# Side-chain edits in a minibinder against Propionibacterium HPr

The target is the phosphocarrier protein HPr from Propionibacterium, one of a family of small proteins that relay phosphoryl groups in bacterial sugar uptake.

Target sequence: MIGRSVTIGDPLGVHARAAALLARTAGRFKSSVWLSCHDGRASLTNQLRVMALGIGPGDEVLVLADGIDEDEALEAVAAQLGLRIDPSNG

The binder is a helical minibinder of 90 residues.

Starting sequence: MSLEEKFERDKRIAEEIARRLAKKNPRAGSIMGDYAPLFDLAYESGVSLEEFGRLLRFYLNRLAAYLDRWGIMPKEEFQRYIDEFFEKVK

Structure prediction before any mutation:
């Protein structure tokens, strides 16, 4: 199991579309992938629980991946959190 | 009315409100409309209408604060659309 902290730059945080895309990405891997924020934790396969974490812009989110392809899973999810839904060029 | 029909009715109400908001504020309306597919997910996941409604209210209220912070729409104005939705599905 490995983890990485990601600071959310998206001005809307981890919103409905973001949660759906993260679930699809995590589903490509055999590893379990979780987000931890605000004293809560949710598997990425449970989109409603992910949204319930209330992850907003500027929040620091711990991404956890555990499995045989955990490095690849972590990198893919962290990249999506960092780049996927930036509404600006900055 | 079946549970599926109740979720579909509530989804359509949310879509109508989001479309009306989009005429006034296209960005806010698009962002609100991104929540409509969650009605299908909640139904498919076996989440009760009551539990889904509590989750949706929680997240939409937080979204209102973010829209205000980023200058997209005043918080109180977005909250009026949230309140209208929940009044209509009562």
């Amino acid at each position: 199991m490995i983890g990485r902290s990601v600071t959310i730059g998206d001005p809307l945080g981890v919103h409905a579309r973001a949660a759906a895309l993260l679930a699809r990405t995590a589903g490509r891997f055999k590893s379990s992938v979780w987000l931890s924020c605000h004293d809560g934790r949710a598997s990425l396969t449970n989109q409603l629980r992910v949204m319930a974490l209330g992850i907003g812009p500027g929040d620091e989110v711990l991404v956890l991946a555990d499995g045989i392809d955990e490095d690849e899973a972590l990198e893919a999810v962290a990249a999506q959190l960092g780049l996927r839904i930036d509404p600006s060029n900055g | 009315m079946s549970l599926e029909e109740k979720f579909e009715r509530d989804k359509r109400i949310a879509e109508e409100i989001a479309r009306r908001l989009a005429k006034k504020n296209p960005r806010a309306g698009s962002i609100m409309g991104d929540y409509a597919p969650l009605f299908d997910l909640a139904y498919e996941s076996g989440v009760s209408l009551e539990e889904f409604g509590r989750l949706l209210r929680f997240y939409l209220n937080r979204l209102a604060a973010y829209l205000d912070r980023w200058g997209i729409m005043p918080k109180e104005e977005f909250q009026r659309y949230i309140d209208e939705f929940f009044e209509k599905v009562k």

The site on HPr combines helix and loop surfaces. The helices supply Ala16, Arg17, Gln47, Leu48, Met51 and Ala52. The loops supply Pro11 to His15, Asn46, Gly54 to Gly56 and, near the C-terminus, Arg84, Asp86, Pro87 and Ser88.

All structures here are computed, so every effect on binding is a prediction rather than a measurement. Each mutant carries one edit and is compared with the baseline, the best design up to that point. The first baseline is the starting design, which cannot be placed reliably on HPr.

## Y35D

Replacing Tyr35 in binder helix 2 with aspartate has a negative predicted effect. Neither design has a dependable position on the target, so contacts cannot explain the difference. Chemically, the edit trades a large aromatic ring for a short, charged group that is costly to bury and less suited to a helix.

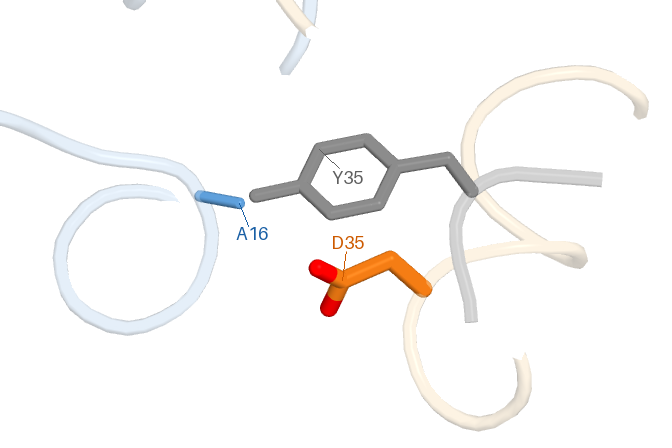
Y35D with the old binder laid onto the new pose, showing the old side chain in gray, the new one in orange and target Ala16 in blue. Only one of the repeated predictions is pictured each time, with dashes for its possible hydrogen bonds; the text goes by what most predictions agree on, which may be fewer bonds.

## R9K

Lysine in place of Arg9, in binder helix 1, is predicted to be neutral. The baseline offers no reliable contacts for comparison, and Lys9 makes no consistent contact with HPr. The edit keeps a long, positively charged side chain, which may be why little changes. It is not carried forward.

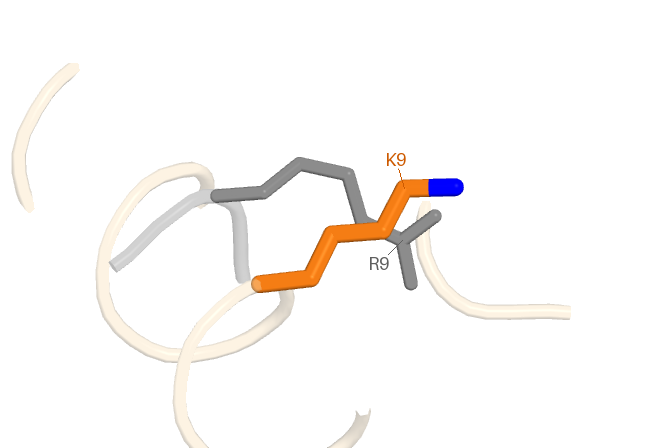
R9K, with no target residue near enough to be drawn.

## W70Y

Trp70 in binder helix 3 becomes tyrosine, and the predicted effect is positive. The binder now takes a defined position on HPr, with Tyr70 just grazing target Pro11. So light a contact hardly explains the gain, though the smaller ring may be easier to accommodate at the edge of the site. This mutant becomes the baseline.

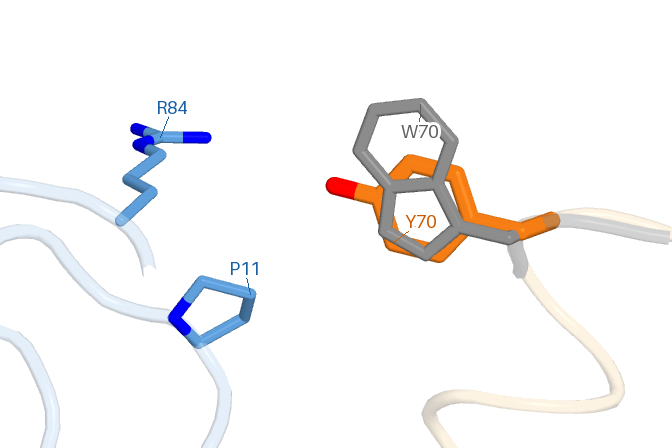
W70Y beside target Pro11 and Arg84, with the old binder laid onto the new pose.

## L41A

Shortening Leu41 in binder helix 2 to alanine has a strongly negative predicted effect. The leucine rests against target Gln47 and Leu48, and without it the binder has no reliable placement. Alanine's single methyl group probably cannot reach across to cover this patch, so Leu41 stays.

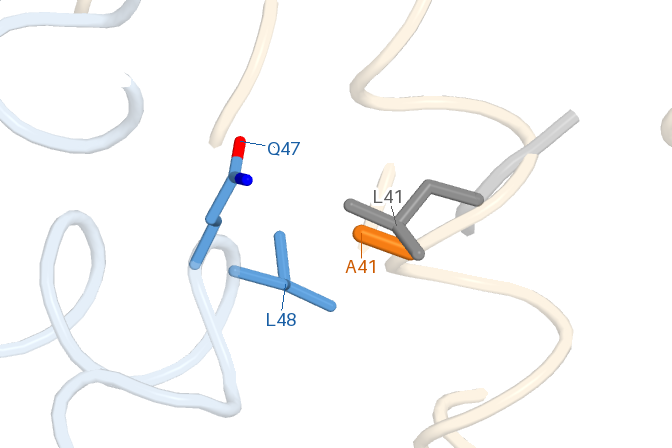
L41A with target Gln47 and Leu48.

## Y66T

For threonine at Tyr66, in binder helix 3, the prediction is negative. The baseline's tyrosine lies against target Pro11, Leu12 and Pro87, while the mutant's position on HPr is uncertain. Prolines and leucine offer a good nonpolar surface for an aromatic ring. Threonine is likely too short to span them, and its branched side chain is also less favorable in a helix.

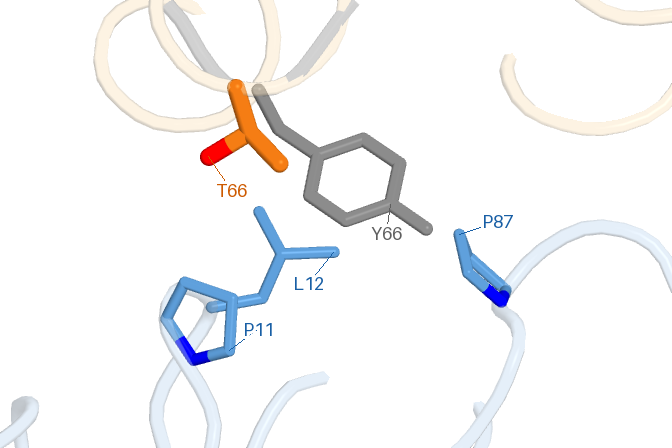
Y66T near target Pro11, Leu12 and Pro87, with the mutant laid onto the earlier design's pose.

## F52S

The predicted effect of changing Phe52 in binder helix 3 to serine is strongly negative. Phe52 only brushes target Leu48, yet the serine mutant has no well-defined binding position. That contact alone seems too small to account for the loss. The ring may also help hold the binder's helices together, a job that a small polar residue would do poorly.

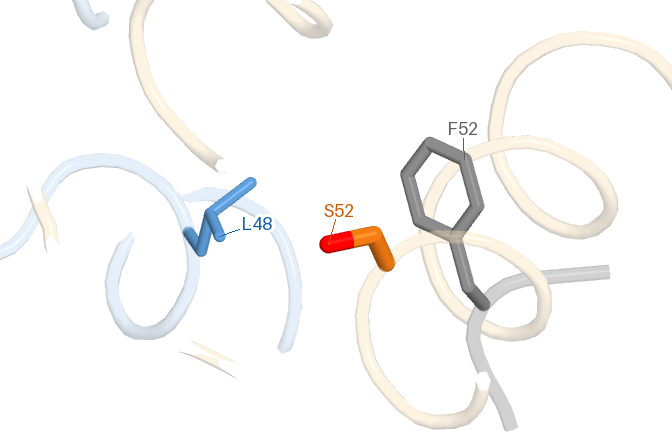
F52S next to target Leu48.

## R62E

Glutamate replaces Arg62 in binder helix 3, with a large negative predicted effect. The arginine leans on target Leu12 and hydrogen-bonds to the backbone of target Ile55, whereas the mutant cannot be placed with confidence. Arginine can donate hydrogen bonds to backbone carbonyl oxygens. Glutamate's carboxylate cannot, and it would probably be unfavorable next to them.

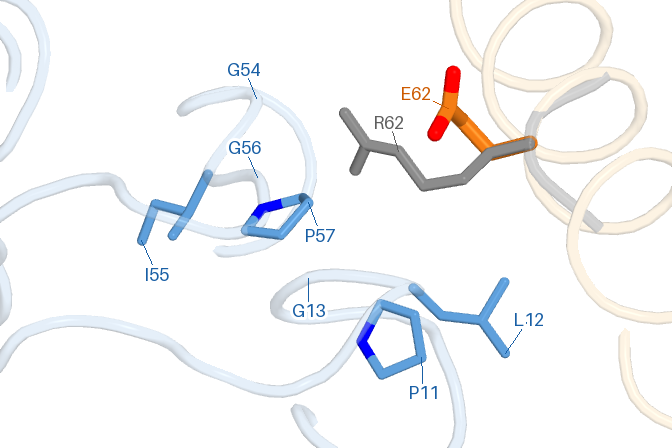
R62E, with the mutant laid onto the earlier design's pose, among target Pro11, Leu12, Gly13, Gly54, Ile55, Gly56 and Pro57.

## S45Q

Glutamine replaces Ser45 in binder helix 2, and the prediction is strongly positive. Serine makes only glancing contact with target Leu48. The longer glutamine reaches target Thr45 and Asn46 as well, although all three contacts are light.

The clearer changes lie elsewhere. Binder Asp34 gains a salt bridge with target Arg17, binder Tyr35 settles against target Met51, and binder Arg27 hydrogen-bonds to the backbone of target Pro87. Binder Ile31 loses its contact with target Ser88. The benefit may therefore come from better seating of helix 2 as a whole. S45Q joins W70Y in the baseline.

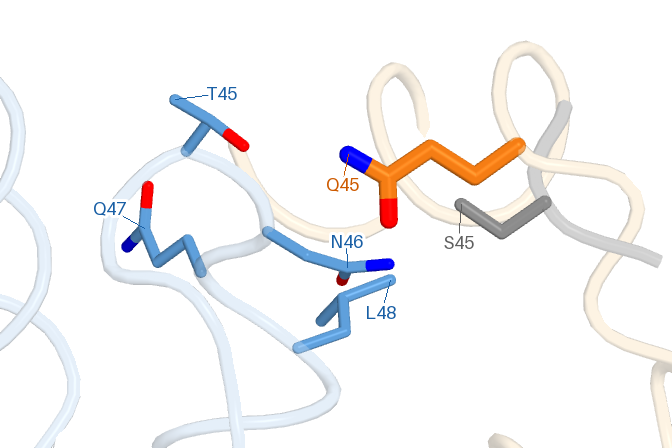
S45Q with target Thr45, Asn46, Gln47 and Leu48.

## R62F

With phenylalanine in place of binder Arg62, the predicted effect is strongly negative. In this baseline the arginine hydrogen-bonds to the backbones of target Leu12, Gly54 and Ile55, linking two loops while also resting on Leu12. The mutant has no dependable placement. Phenylalanine offers nonpolar surface but no side-chain hydrogen bonds, which suggests that packing alone is not enough here.

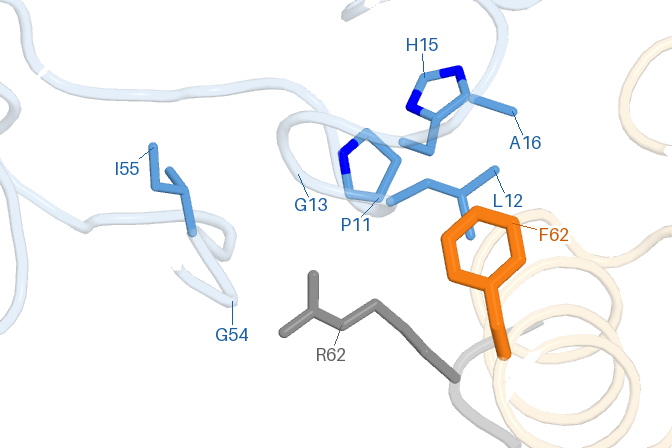
R62F, with the mutant laid onto the earlier design's pose, among target Pro11, Leu12, Gly13, His15, Ala16, Gly54 and Ile55.

## R62W

Changing binder Arg62 to tryptophan gives a strongly negative prediction. The arginine's bonds to the two target loops are removed, and the modeled complex becomes uncertain. Tryptophan does have one hydrogen-bond donor, but it is fixed in a bulky, rigid ring. It probably cannot imitate several donors at the tip of a flexible chain.

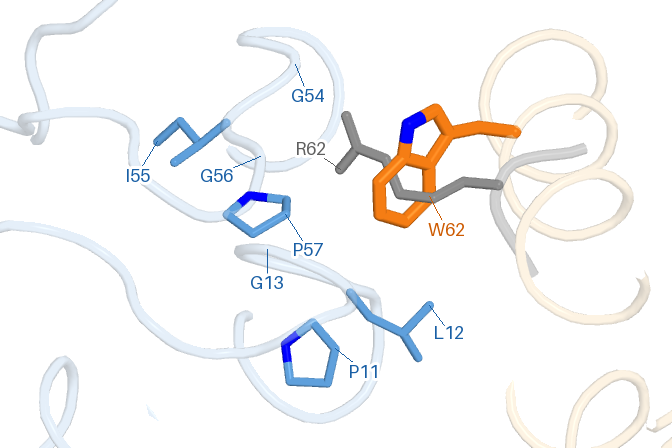
R62W with target Pro11, Leu12, Gly13, Gly54, Ile55, Gly56 and Pro57.

## F52L

Leucine at Phe52, in binder helix 3, has a positive predicted effect. In the current baseline the phenylalanine sits against target Leu48, which the leucine only skims. Val47, in a binder loop, now packs against that same target residue, while binder Arg27 loses its bond to the backbone of target Pro87.

Taken with F52S, this suggests that position 52 needs a hydrophobic side chain but not a ring. Leucine may preserve the binder's internal packing while leaving room for its loop to approach HPr. The baseline now carries W70Y, S45Q and F52L.

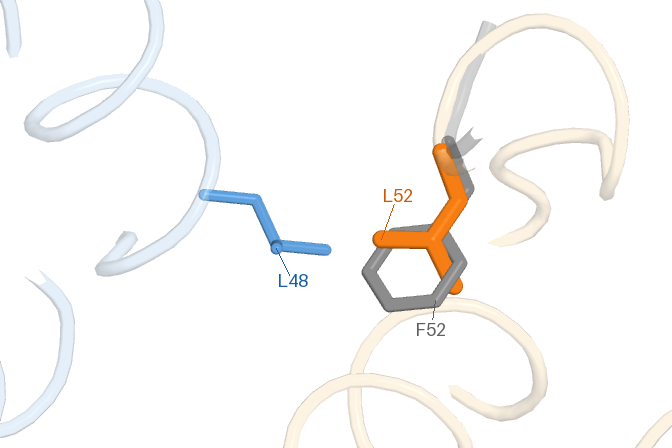
F52L beside target Leu48.

## R62Y

When binder Arg62 becomes tyrosine, the predicted effect is large and negative. Tyrosine keeps the packing against target Leu12 and adds target Pro57, but makes none of the arginine's backbone hydrogen bonds. The binder shifts on HPr, and its Asp34 no longer packs against target Arg17. As with the other replacements here, the likely problem is the loss of arginine's donor-rich tip.

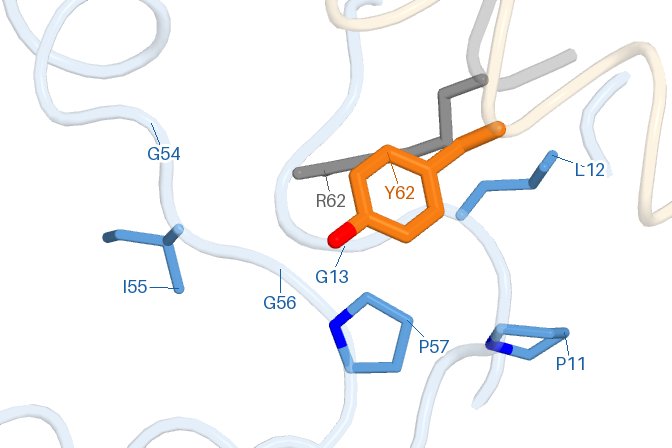
R62Y with target Pro11, Leu12, Gly13, Gly54, Ile55, Gly56 and Pro57.

## L55F

Enlarging Leu55 in binder helix 3 to phenylalanine is predicted to be strongly negative. Leucine fits against target Met51 and Ala52, and the mutant has no reliable position on the site. Both side chains are hydrophobic, so shape is the likely cause: a larger, flat ring may not fit between the binder and this target helix.

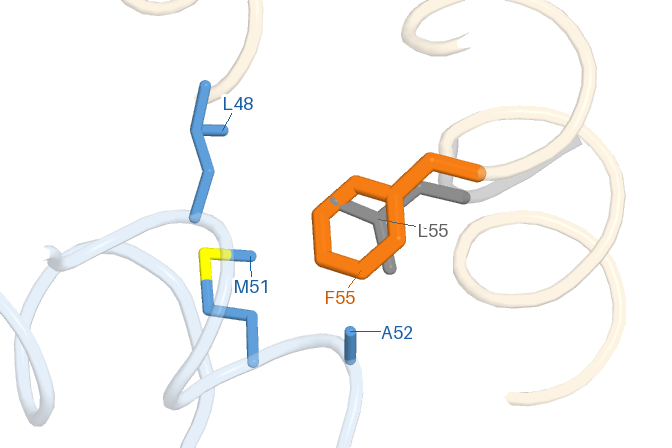
L55F near target Leu48, Met51 and Ala52.

## R27H

Histidine at Arg27, in binder helix 2, leaves the prediction essentially unchanged. The arginine touches target Ser88 and hydrogen-bonds to its backbone, while histidine has no lasting contact with HPr. Ser88 lies close to the end of the target chain, where flexibility may make a contact worth little. The baseline keeps Arg27.

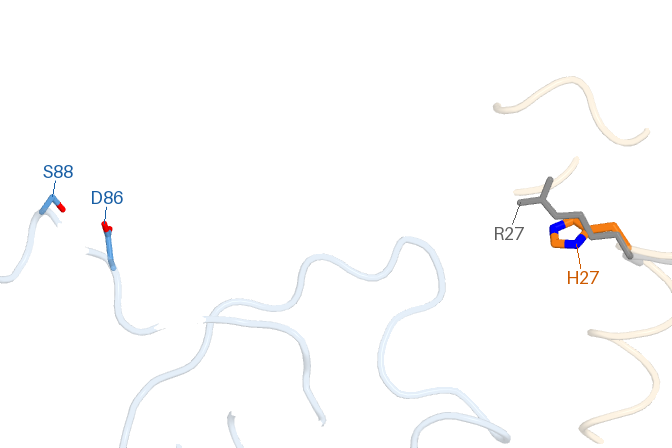
R27H with target Asp86 and Ser88.

## Y35V

The predicted effect of valine at Tyr35, in binder helix 2, is neutral. Tyrosine covers target Ala16 and Met51, and valine holds no regular contact with the target. Binder Tyr59 also loses its bonds to the backbones of target Val14 and Met51, and binder Arg62 loses its bond to target Leu12.

In exchange, binder Ser30 bonds to the backbone of target Pro87, binder Leu55 reaches target Leu48, and binder Phe58 meets target Ala52. These gains may offset the losses. Since valine is tolerated, the trouble with Y35D may have been its charge more than the missing ring. Tyr35 stays in the baseline.

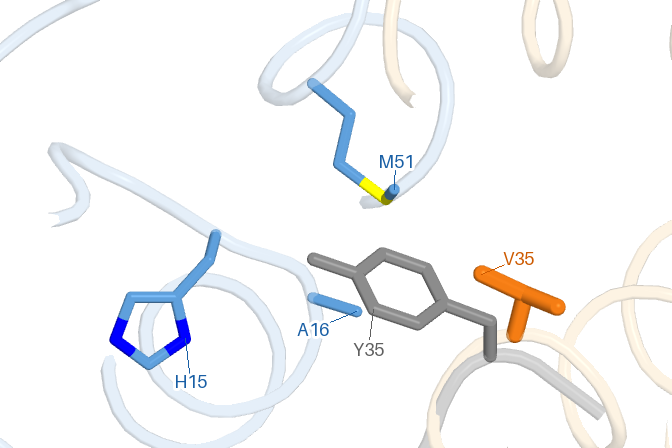
Y35V with target His15, Ala16 and Met51.

## S30P

Putting proline at Ser30, in binder helix 2, has a strongly negative predicted effect. Serine hydrogen-bonds to target Arg17, and proline makes no persistent contact. Proline also lacks the backbone NH used in helical hydrogen bonding, so it may disturb the stretch that carries binder Ile31 and Asp34. This mutant cannot separate the two explanations.

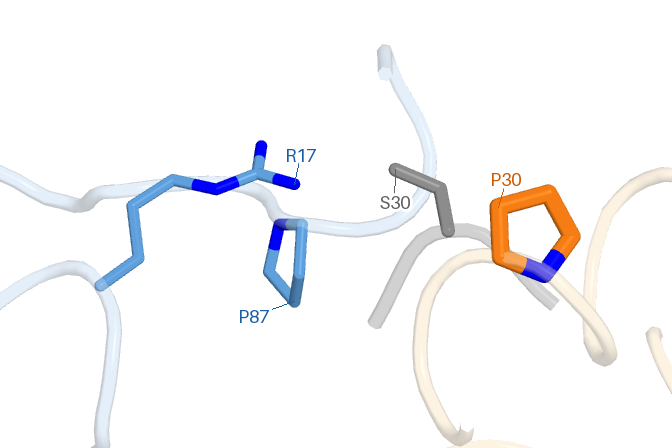
S30P near target Arg17 and Pro87.

## R27E

Reversing the charge of binder Arg27 with glutamate is neutral in the prediction. The arginine's packing and backbone bond at target Ser88 disappear, and glutamate finds no steady partner. Together with R27H, this suggests that neither the contact nor the positive charge matters much. The edit is not kept.

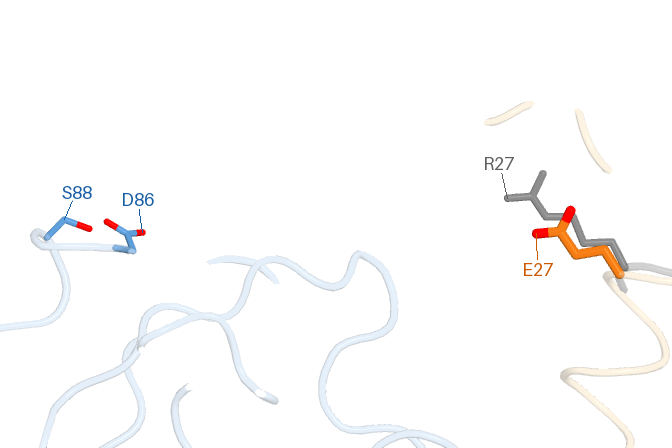
R27E with target Asp86 and Ser88.

## F58N

Phe58 in binder helix 3 becomes asparagine, and the predicted effect is strongly negative. The ring lies over target Gly54, whereas asparagine has no consistent contact with HPr. A new hydrogen bond from binder Arg27 to target Ser88 does not make up for it. Glycine leaves its backbone open to a broad, flat partner, and asparagine is probably too short and polar for that role.

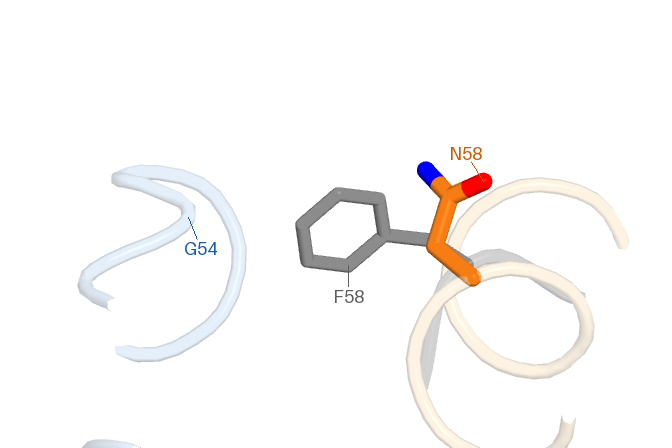
F58N beside target Gly54.

## W70Y, S45Q and F52L together

The best design overall carries W70Y, S45Q and F52L. Their combined predicted effect against the starting design is strongly positive, and the interface is modeled with confidence.

Final sequence: MSLEEKFERDKRIAEEIARRLAKKNPRAGSIMGDYAPLFDLAYEQGVSLEELGRLLRFYLNRLAAYLDRYGIMPKEEFQRYIDEFFEKVK

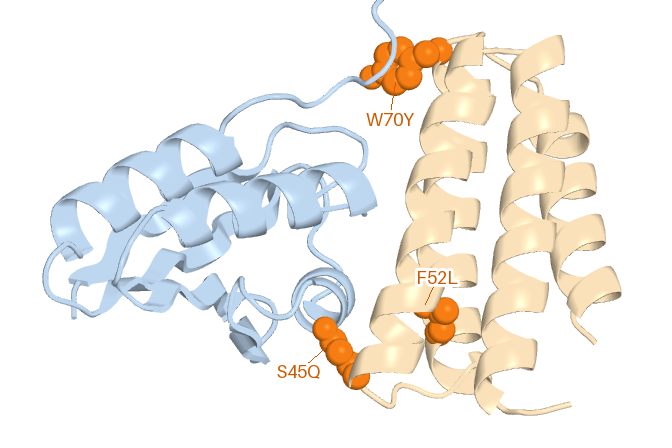
The whole final complex, with HPr in pale blue, the binder in pale orange and the side chains that differ from the start as orange spheres.

## What HPr wants from a binder

The predictions favor an interface built from binder helices 2 and 3, with arginine at position 62 bonding to the backbones of target Leu12, Gly54 and Ile55. Around it they favor well-fitted nonpolar surfaces: binder Leu41 on target Gln47 and Leu48, Leu55 on target Met51 and Ala52, Phe58 on target Gly54, and Tyr66 on target Pro11 and Leu12. Binder Ser30 and Asp34 give target Arg17 polar partners. Binder Ile31, Leu38, Tyr59 and Leu63 add further modeled contacts, although they, like Asp34, are not tested by any edit.

At the margins, the predictions prefer binder Gln45, Leu52 and Tyr70, even though each touches HPr lightly at most. Binder position 27 tolerates histidine or glutamate, and position 35 tolerates valine.

The binder changes predicted to be worth avoiding are acidic or aromatic residues at 62, a bulkier ring at 55, proline at 30, aspartate at 35, and small or polar replacements at 41, 52, 58 and 66.